# Mutating a minibinder against a ChpT histidine phosphotransferase

The target is the histidine phosphotransferase ChpT C-terminal domain-containing protein from a Rhodospirillaceae bacterium. The site is a long, mostly helical surface, where hydrophobic residues lie among polar and charged ones. The binder is a 63-residue miniprotein that lays two helices along it.

Target sequence: MTEVTDREIALQTKLAEMLCSKLCHDLISPIGAINNGLEFLQDADSGMADDAAILIGGSAKRAAQKLAYFRLAFGVGGSGDNMDITTVRSLIDELAVEKKISTEWEGEEQRFTGAISKNFGKLMLNLALLAADCLPRGGLVTFSMPNFPQNFDAKVVISGDKCQMRDDIKSVLEPNLNPDDLTARNVISFFCKLLAKNNGNRLILREKSPHLIEFEIS

Starting binder: MDEFDKVIKKIDKLYILIAELQELLKKLFSNKLSREERRKAIEKMYKLIQEMLKFLKEFEKKQ

Modelled complex:
């Protein structure tokens, strides 16, 4: 095996490890909230029984939604498998609500129905995670695919009171990423780059202003 | 073994634990449980949560 091949194997192994770490990290909060709700429920004299039920039920639903999201976003490679774009849109819209993010889907709604390739669906799900990381105070994410379905060129426009692309997100765009630089915090940006490349596309991330970021897939 | 199969197995394990918790919640809030059955359900839910938290925290530290 060449040294380039060995680096690729190391990156693939580290990618899987960091996706798993991201999964675990994102689940601690909703599971911790369930635990807090159980503590209130065990207090039989507490006037908090209805509040505990709401907290436990809501937090369990959030955990289940995150797991469903991650199963598709990180899941099985799938030559031959398709996703329904409507399912992808629903998952993204649900993710956005918890982050105070509004979503817009530019084009006629008929353009965004039907089957898409699994790799394209995974890319969309991971781009939405990355967009949310860029909106610490919420905002708007607009998905645009002007030539769909003839090609998958796309733009994701991210706007808000504060748009921020962390340095560790930007560092994975460098052509010779060291596997040791891959972390749970930047793994989604690297995975987006890989998924775009597997589709024959290039991913470009642009900071236009403190209020505007664009992801371009060409 | 595919490294991504390992990620999916972890997702599936956590999904099973969450589904079991959700079933216990449904029983608890149906008002069909005796006082003792309610207490045992809460204890089981607590054990499930501690198992999930331990699993998640041990994995995070190894990273």
């Amino acid at each position: 095996m060449t040294e380039v091949t060995d680096r690729e194997i190391a990156l693939q192994t580290k990618l899987a490890e960091m996706l798993c770490s991201k999964l675990c990290h994102d689940l601690i909060s909703p599971i911790g909230a369930i635990n807090n709700g159980l503590e209130f429920l065990q207090d039989a004299d507490s006037g908090m029984a209805d509040d505990a039920a709401i907290l436990i039920g809501g937090s369990a639903k959030r955990a289940a939604q995150k797991l469903a999201y991650f199963r598709l976003a990180f899941g099985v490679g799938g030559s031959g498998d398709n996703m329904d774009i409507t399912t992808v849109r629903s998952l993204i819209d649900e993710l956005a609500v918890e982050k105070k993010i509004s979503t817009e889907w530019e084009g006629e709604e008929q353009r965004f129905t039907g089957a898409i390739s699994k790799n394209f669906g995974k890319l969309m799900l991971n781009l939405a995670l990355l967009a949310a990381d860029c909106l610490p105070r919420g905002g708007l994410v607009t998905f645009s695919m002007p030539n769909f379905p003839q090609n998958f060129d796309a733009k994701v426009v991210i706007s808000g009171d504060k748009c921020q692309m962390r340095d560790d997100i930007k560092s994975v765009l460098e052509p010779n990423l060291n596997p040791d630089d891959l972390t749970a915090r930047n793994v989604i940006s690297f995975f987006c780059k890989l998924l775009a490349k597997n589709n024959g596309n290039r991913l470009i991330l642009r900071e236009k202003s403190p209020h505007l970021i664009e992801f371009e897939i060409s | 073994m595919d490294e991504f199969d390992k990620v999916i197995k972890k997702i599936d394990k956590l999904y099973i634990l969450i589904a079991e918790l959700q079933e216990l919640l449904k029983k608890l809030f149906s008002n069909k449980l005796s006082r003792e059955e309610r207490r045992k359900a809460i204890e089981k839910m607590y054990k499930l949560i501690q198992e999930m938290l331990k699993f998640l925290k041990e994995f995070e530290k190894k990273q």

All structures and binding effects here are computed estimates, and only experiments could confirm them. Each mutant is made from the running best, initially the starting binder, and compared with it. Mutations are always in the binder.

## E to D at position 3

E3, at the beginning of the binder's first helix, rests against the target's T13. Shortening it to aspartate is predicted to be neutral. D3 hydrogen-bonds to T13 and touches the target's A16, but keeps the same charge and may be too peripheral to matter. The mutation is not kept.

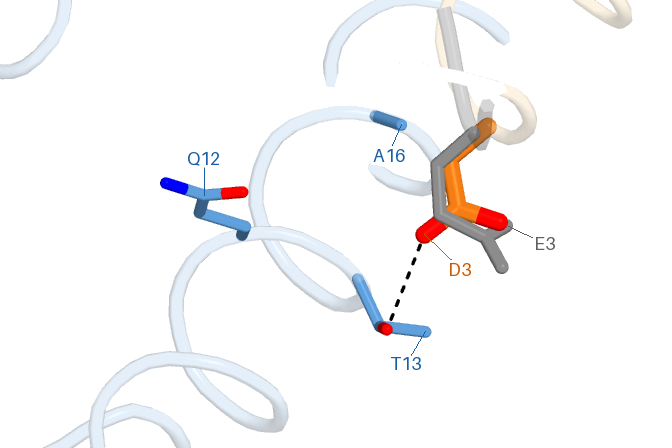
E to D at position 3 near the target's Q12, T13 and A16, with the old side chain gray, the new one orange and target residues blue. Only one of the repeated predictions is pictured each time, with dashes for its possible hydrogen bonds; the description keeps to bonds found in a majority of the models.

## I to V at position 18 and Q to I at position 63

I18, in the first helix, contacts the target's A63, while the C-terminal Q63 lies against the target's S21. The calculation neither favors nor disfavors this pair. V18 sits against the target's A64 and L67, and I63 reaches E17 as well as S21. These may simply be equivalent ways to pack, and the starting binder stays.

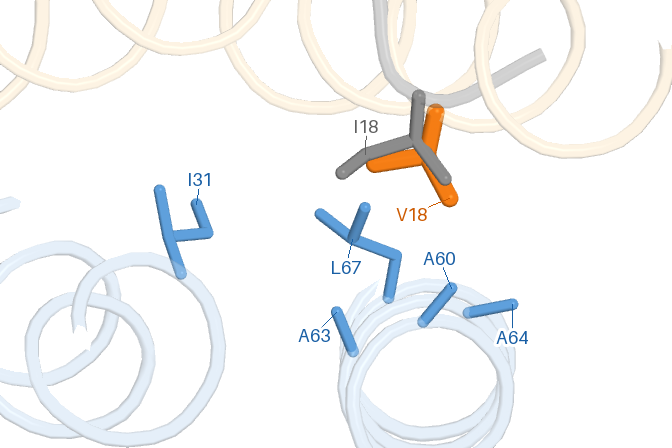
I to V at position 18, with the target's A60, A63, A64 and L67.

## V to Y at position 7

V7, in the first helix, nestles against the target's A16 and C20. Tyrosine here is expected to hurt. Y7 retains only C20, and the binder's I8, K10 and I11 each lose a contact. The ring is probably too bulky for this close approach between helices, and the mutant is dropped.

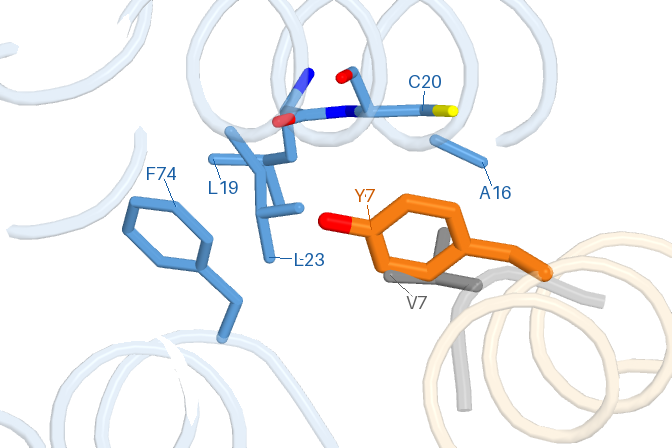
V to Y at position 7, among the target's A16, L19, C20, L23 and F74.

## E to D at position 60

E60, late in the second helix, only grazes the target's I28. Predicted binding is about the same with aspartate. D60 touches the target's C24 and hydrogen-bonds to H25, but such a bond may offer little over bonding with water. E60 remains.

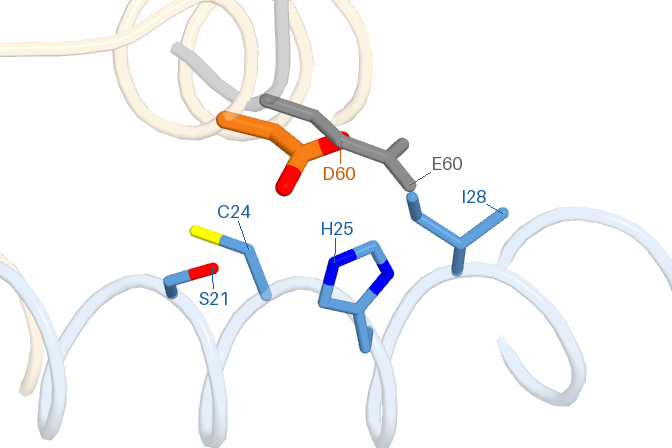
E to D at position 60, beside the target's C24, H25 and I28.

## Q to W at position 50 and E to K at position 60

In the second helix, Q50 hydrogen-bonds to the target's N35, and E60 brushes I28. Replacing both is predicted to be neutral. W50 finds no lasting partner, and K60 is as loosely engaged as the glutamate was. The N35 bond may be dispensable, or new contacts from the binder's Q22 and Y46 may offset its loss. Neither mutation is kept.

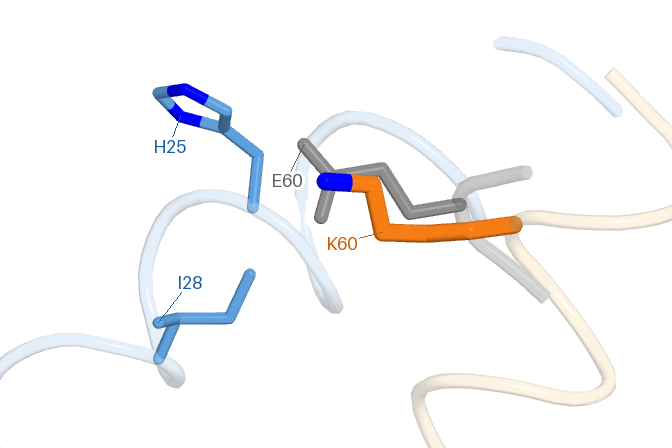
E to K at position 60, near the target's H25 and I28.

## I to V at position 11

I11, in the first helix, presses against the target's L23, L67, F70 and R71. Valine, one methylene smaller, is predicted to boost binding. V11 contacts the target's C20, and nearby contacts rearrange: the binder's E3 moves to the target's I9, D5 reaches V76, and V7 reaches E17. The contacts alone do not explain the gain, though a smaller side chain may let the helix settle more comfortably. This mutant becomes the running best.

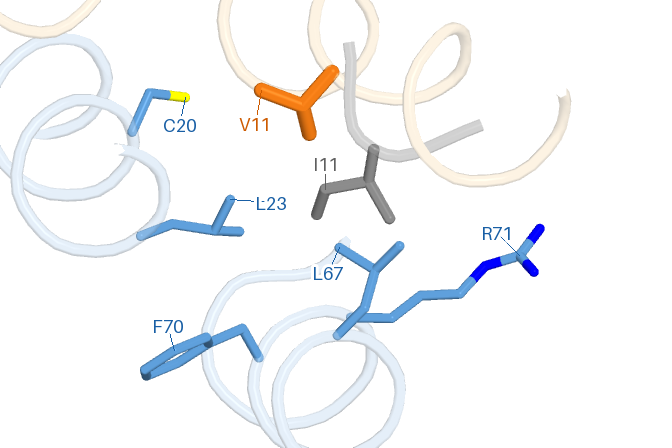
I to V at position 11, surrounded by the target's C20, L23, L67, F70 and R71.

## L to M at position 14 and I to V at position 18

In the running best, L14 skims the target's L23, L27 and L67, while I18, a turn further along, contacts A64 and L67. The result is a predicted loss. M14 settles on L67, and V18 adds the target's A63, so closer contact does not guarantee improvement. This pair alone cannot show which mutation is responsible, and both are discarded.

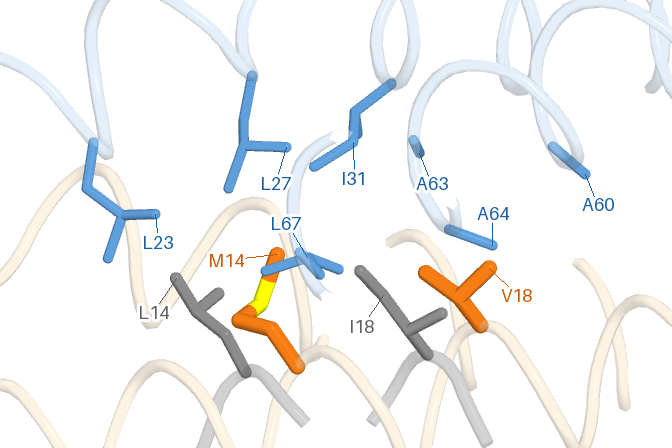
L to M at position 14 and I to V at position 18, with the target's L23, L27, A63, A64 and L67.

## I to V at position 49

I49, midway along the second helix, lies against the target's I34, N35 and L38. The calculation is indifferent to valine here. V49 keeps all those partners, suggesting that the extra methylene contributes little, although the binder's Y46 and E60 lose hydrogen bonds. The running best is unchanged.

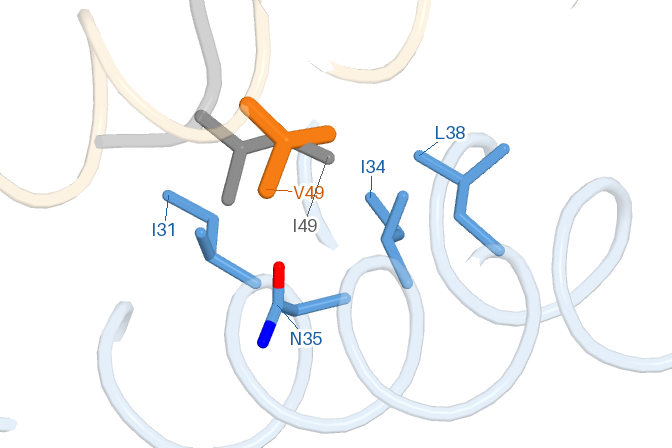
I to V at position 49, facing the target's I31, I34, N35 and L38.

## F to M at position 4

F4, early in the first helix, touches the target's Q12, L15, A16, L19 and F191. Methionine is predicted to be deleterious. M4 keeps A16 and L19 and picks up the target's F74, but gives up Q12, L15 and F191. A broad, rigid ring probably fills this hydrophobic patch better than a flexible chain, and F4 stays.

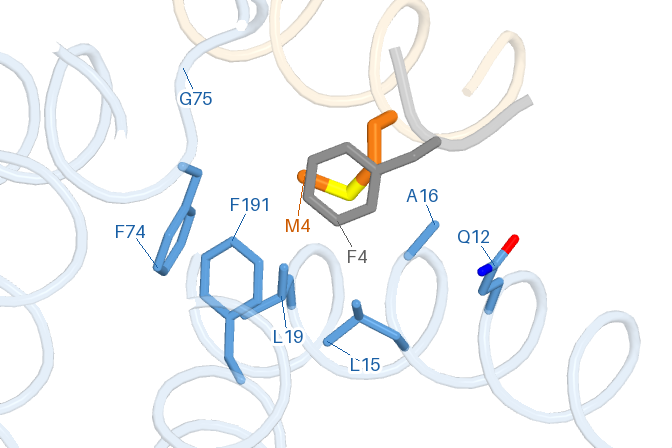
F to M at position 4, among the target's L15, A16, L19, F74 and F191.

## D to L at position 2 and E to A at position 3

At the binder's N terminus, D2 makes glancing contact with the target's Q12, and E3 rests on I9. This mutant is disfavored by the calculation and set aside. L2 has no stable partner, and A3 hardly reaches the target's T13 and A16. Acidic residues often stabilize the start of a helix, so removing both while leaving a leucine unburied may be costly.

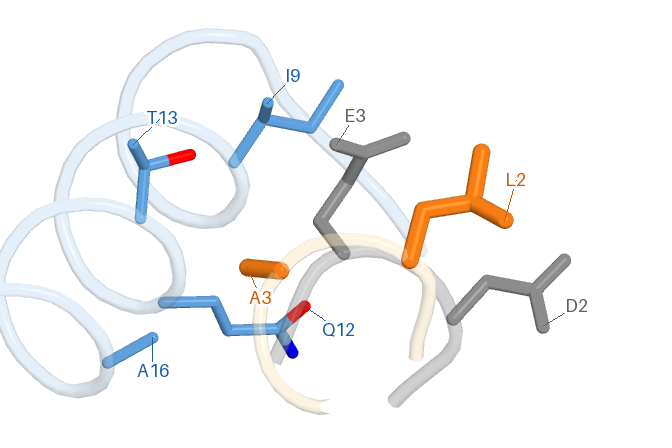
D to L at position 2 and E to A at position 3, near the target's I9, Q12, T13 and A16.

## F to M at position 59 and E to D at position 60

Near the end of the second helix, F59 covers the target's C20 and C24, and E60 now hydrogen-bonds to H25. Together, the mutations are predicted to diminish binding. M59 trades C20 for the target's L23, while D60 touches C24 and lacks the H25 bond. Aspartate was neutral in the starting binder, but that different background does not justify blaming methionine. Neither is carried forward.

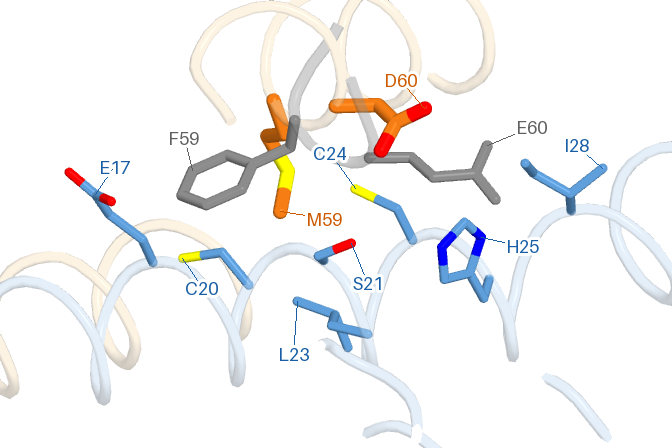
F to M at position 59 and E to D at position 60, with the target's C20, L23, C24 and H25.

## L to I at position 14 and Y to E at position 15

L14 sits loosely by the target's L23, L27 and L67, and its neighbor Y15 leans on L67 and R71. A loss is predicted for this mutant. I14 packs against L27 and L67, while E15 forms a salt bridge with R71 but leaves L67. The charge pair may not repay the lost hydrophobic cover, or isoleucine may suit the helix less well. The running best stands.

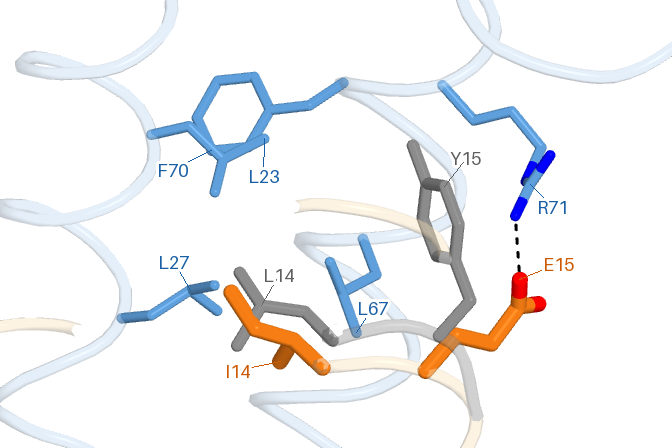
L to I at position 14 and Y to E at position 15, with the target's L23, L27, L67 and R71.

## D to N at position 5 and L to M at position 53

D5, in the first helix, touches the target's loop residue V76, and L53, in the second, contacts I31. These mutations are expected to hurt, and are not kept. N5 loses its hold on the target, while M53 still meets I31. Either the missing charge or the more flexible side chain could be responsible.

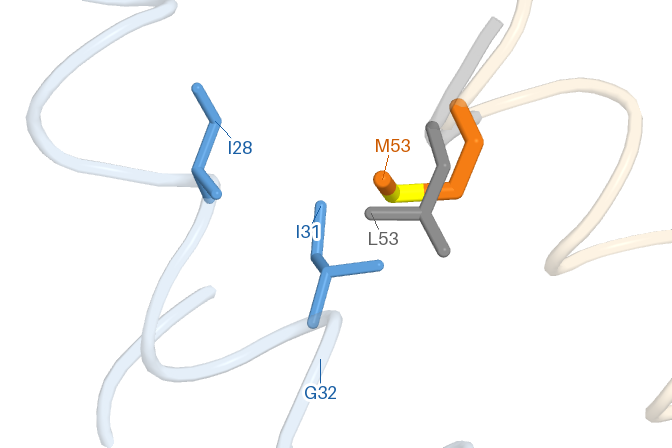
L to M at position 53, beside the target's I28, I31 and G32.

## L to M at position 14

This mutant changes only L14, with its light contacts to the target's L23, L27 and L67. Methionine is predicted to be deleterious on its own, so it could account for the earlier loss alongside V18. M14 again packs against L67. The contacts give no clear reason, but leucine's shape may fit better than either methionine or isoleucine. L14 is retained.

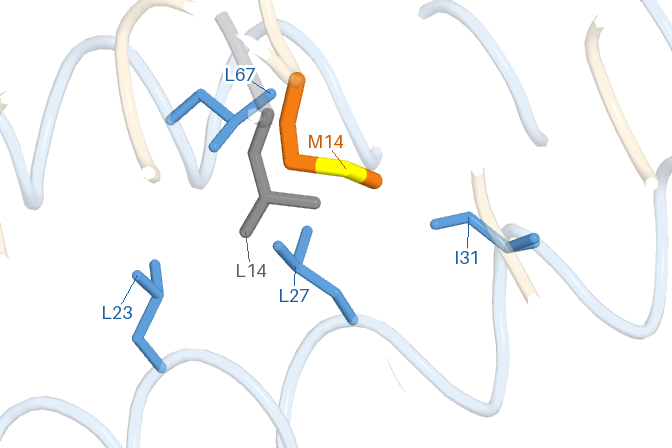
L to M at position 14, among the target's L23, L27, I31 and L67.

## Y to M at position 15 and F to M at position 59

Y15 lies on the target's L67 and R71, and F59 on C20 and C24. Replacing both rings gives a predicted gain, making this the running best. M15 keeps L67, while M59 spans C20, L23 and C24. The binder's V7 also gains the target's C20 and F74, and I8 gains R71. Flexible hydrophobic chains may adapt better to these surfaces, but neither mutation is tested alone, and M59 also appeared in a disfavored pair.

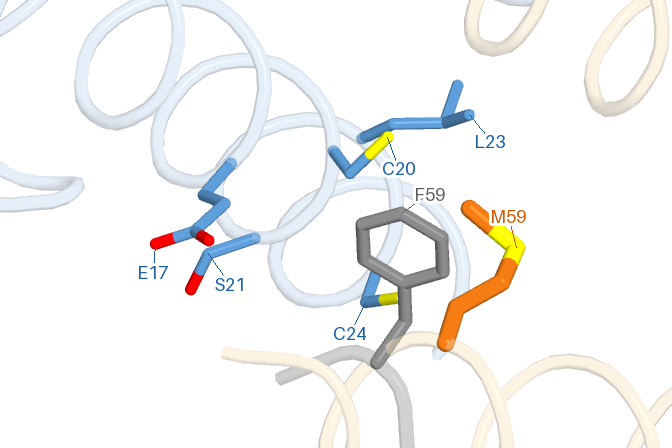
F to M at position 59, against the target's C20, L23 and C24.

## I to M at position 8 and Q to L at position 63

I8, in the first helix, contacts the target's R71 and G75. Q63 now hydrogen-bonds to the backbone of the target's E17 and touches M18 and S21. The calculation strongly disfavors this mutant, and it is discarded. L63 contacts the target's E17, C20 and S21 without the hydrogen bond. M8 extends to the target's F74, while the binder's V7 loses F74 and A16, and F4 loses F191. The longer side chain may crowd its neighbors, though its effect is not isolated.

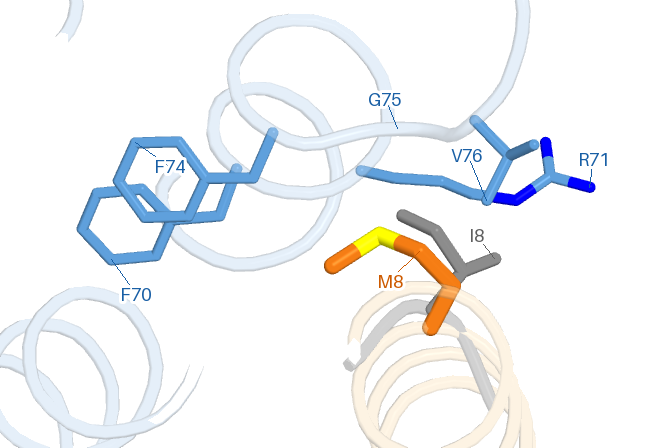
I to M at position 8, near the target's R71, F74 and G75.

## I to G at position 8 and Q to M at position 63

The same residues change again: I8, beside the target's R71 and G75, and Q63, bonded to the E17 backbone. This combination is predicted to be neutral. G8 scarcely touches G75, and M63 lies on the target's E17 and C20. The hydrogen bond is absent here too, so its removal alone is unlikely to explain the preceding large loss. The running best stays.

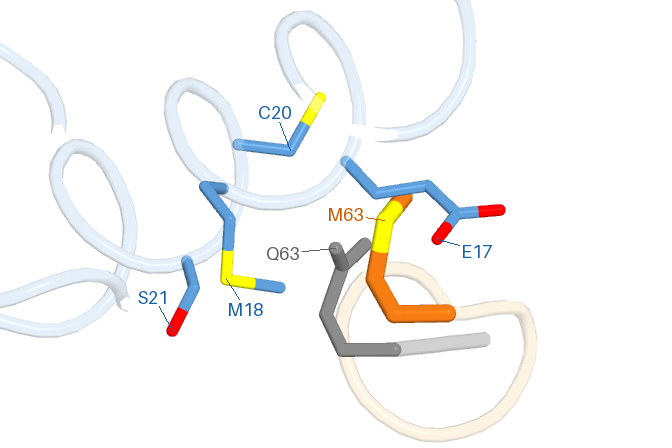
Q to M at position 63, with the target's E17, M18, C20 and S21.

## I to H at position 49 and Q to S at position 63

I49 now contacts the target's I31, I34 and N35, while Q63 meets E17, M18 and S21. Little change in binding is expected from this pair. H49 keeps those partners, adds the target's L38 and hydrogen-bonds to the I31 backbone, whereas S63 retains only S21. The new bond may offset the cost of burying a polar ring. Neither mutation is adopted.

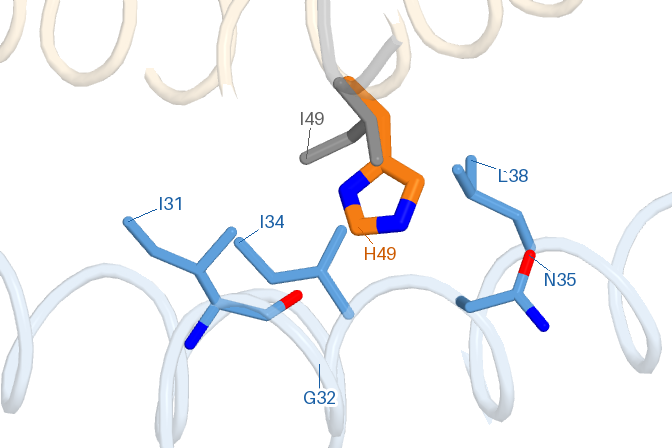
I to H at position 49, facing the target's I31, I34, N35 and L38.

## The final design

The best design carries I to V at position 11, Y to M at position 15 and F to M at position 59. It is predicted to bind far better than the starting binder, with a confidently modelled interface.

Final binder: MDEFDKVIKKVDKLMILIAELQELLKKLFSNKLSREERRKAIEKMYKLIQEMLKFLKEMEKKQ

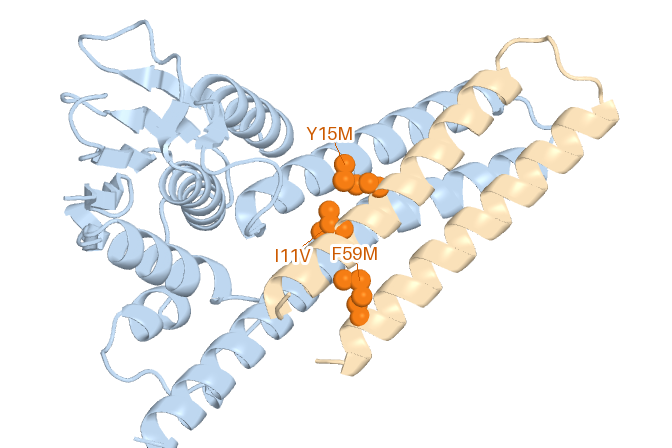
The final complex, with the target pale blue, the binder pale orange and side chains that differ from the start as orange spheres.

## What this target wants from a binder

The predictions favor a hydrophobic face with carefully sized side chains. In the binder's first helix, they favor phenylalanine at position 4 against the target's L15, L19 and F191, valine at 7 against A16 and C20, and valine at 11 near L23, L67 and R71. Leucine at 14 and methionine at 15 cover the target's L67. Methionine at 59 covers C20, L23 and C24, although the two methionines are supported only as a pair.

The binder's M45, Y46, I49, M52, L53 and L56 continue the interface along the target's C24 to Q42. Of these, position 49 tolerates valine and, in one pairing, histidine. The binder's D12 keeps a salt bridge to the target's R71, but is never varied. Positions 50, 60 and 63 accept substitutions in some mutants without a predicted gain.

The calculations argue against tyrosine at 7, methionine at 4 or 14, removing both acidic residues at 2 and 3, and especially methionine at 8 combined with leucine at 63. Overall, they appear to reward hydrophobic fit more than added bulk, hydrogen bonds or salt bridges.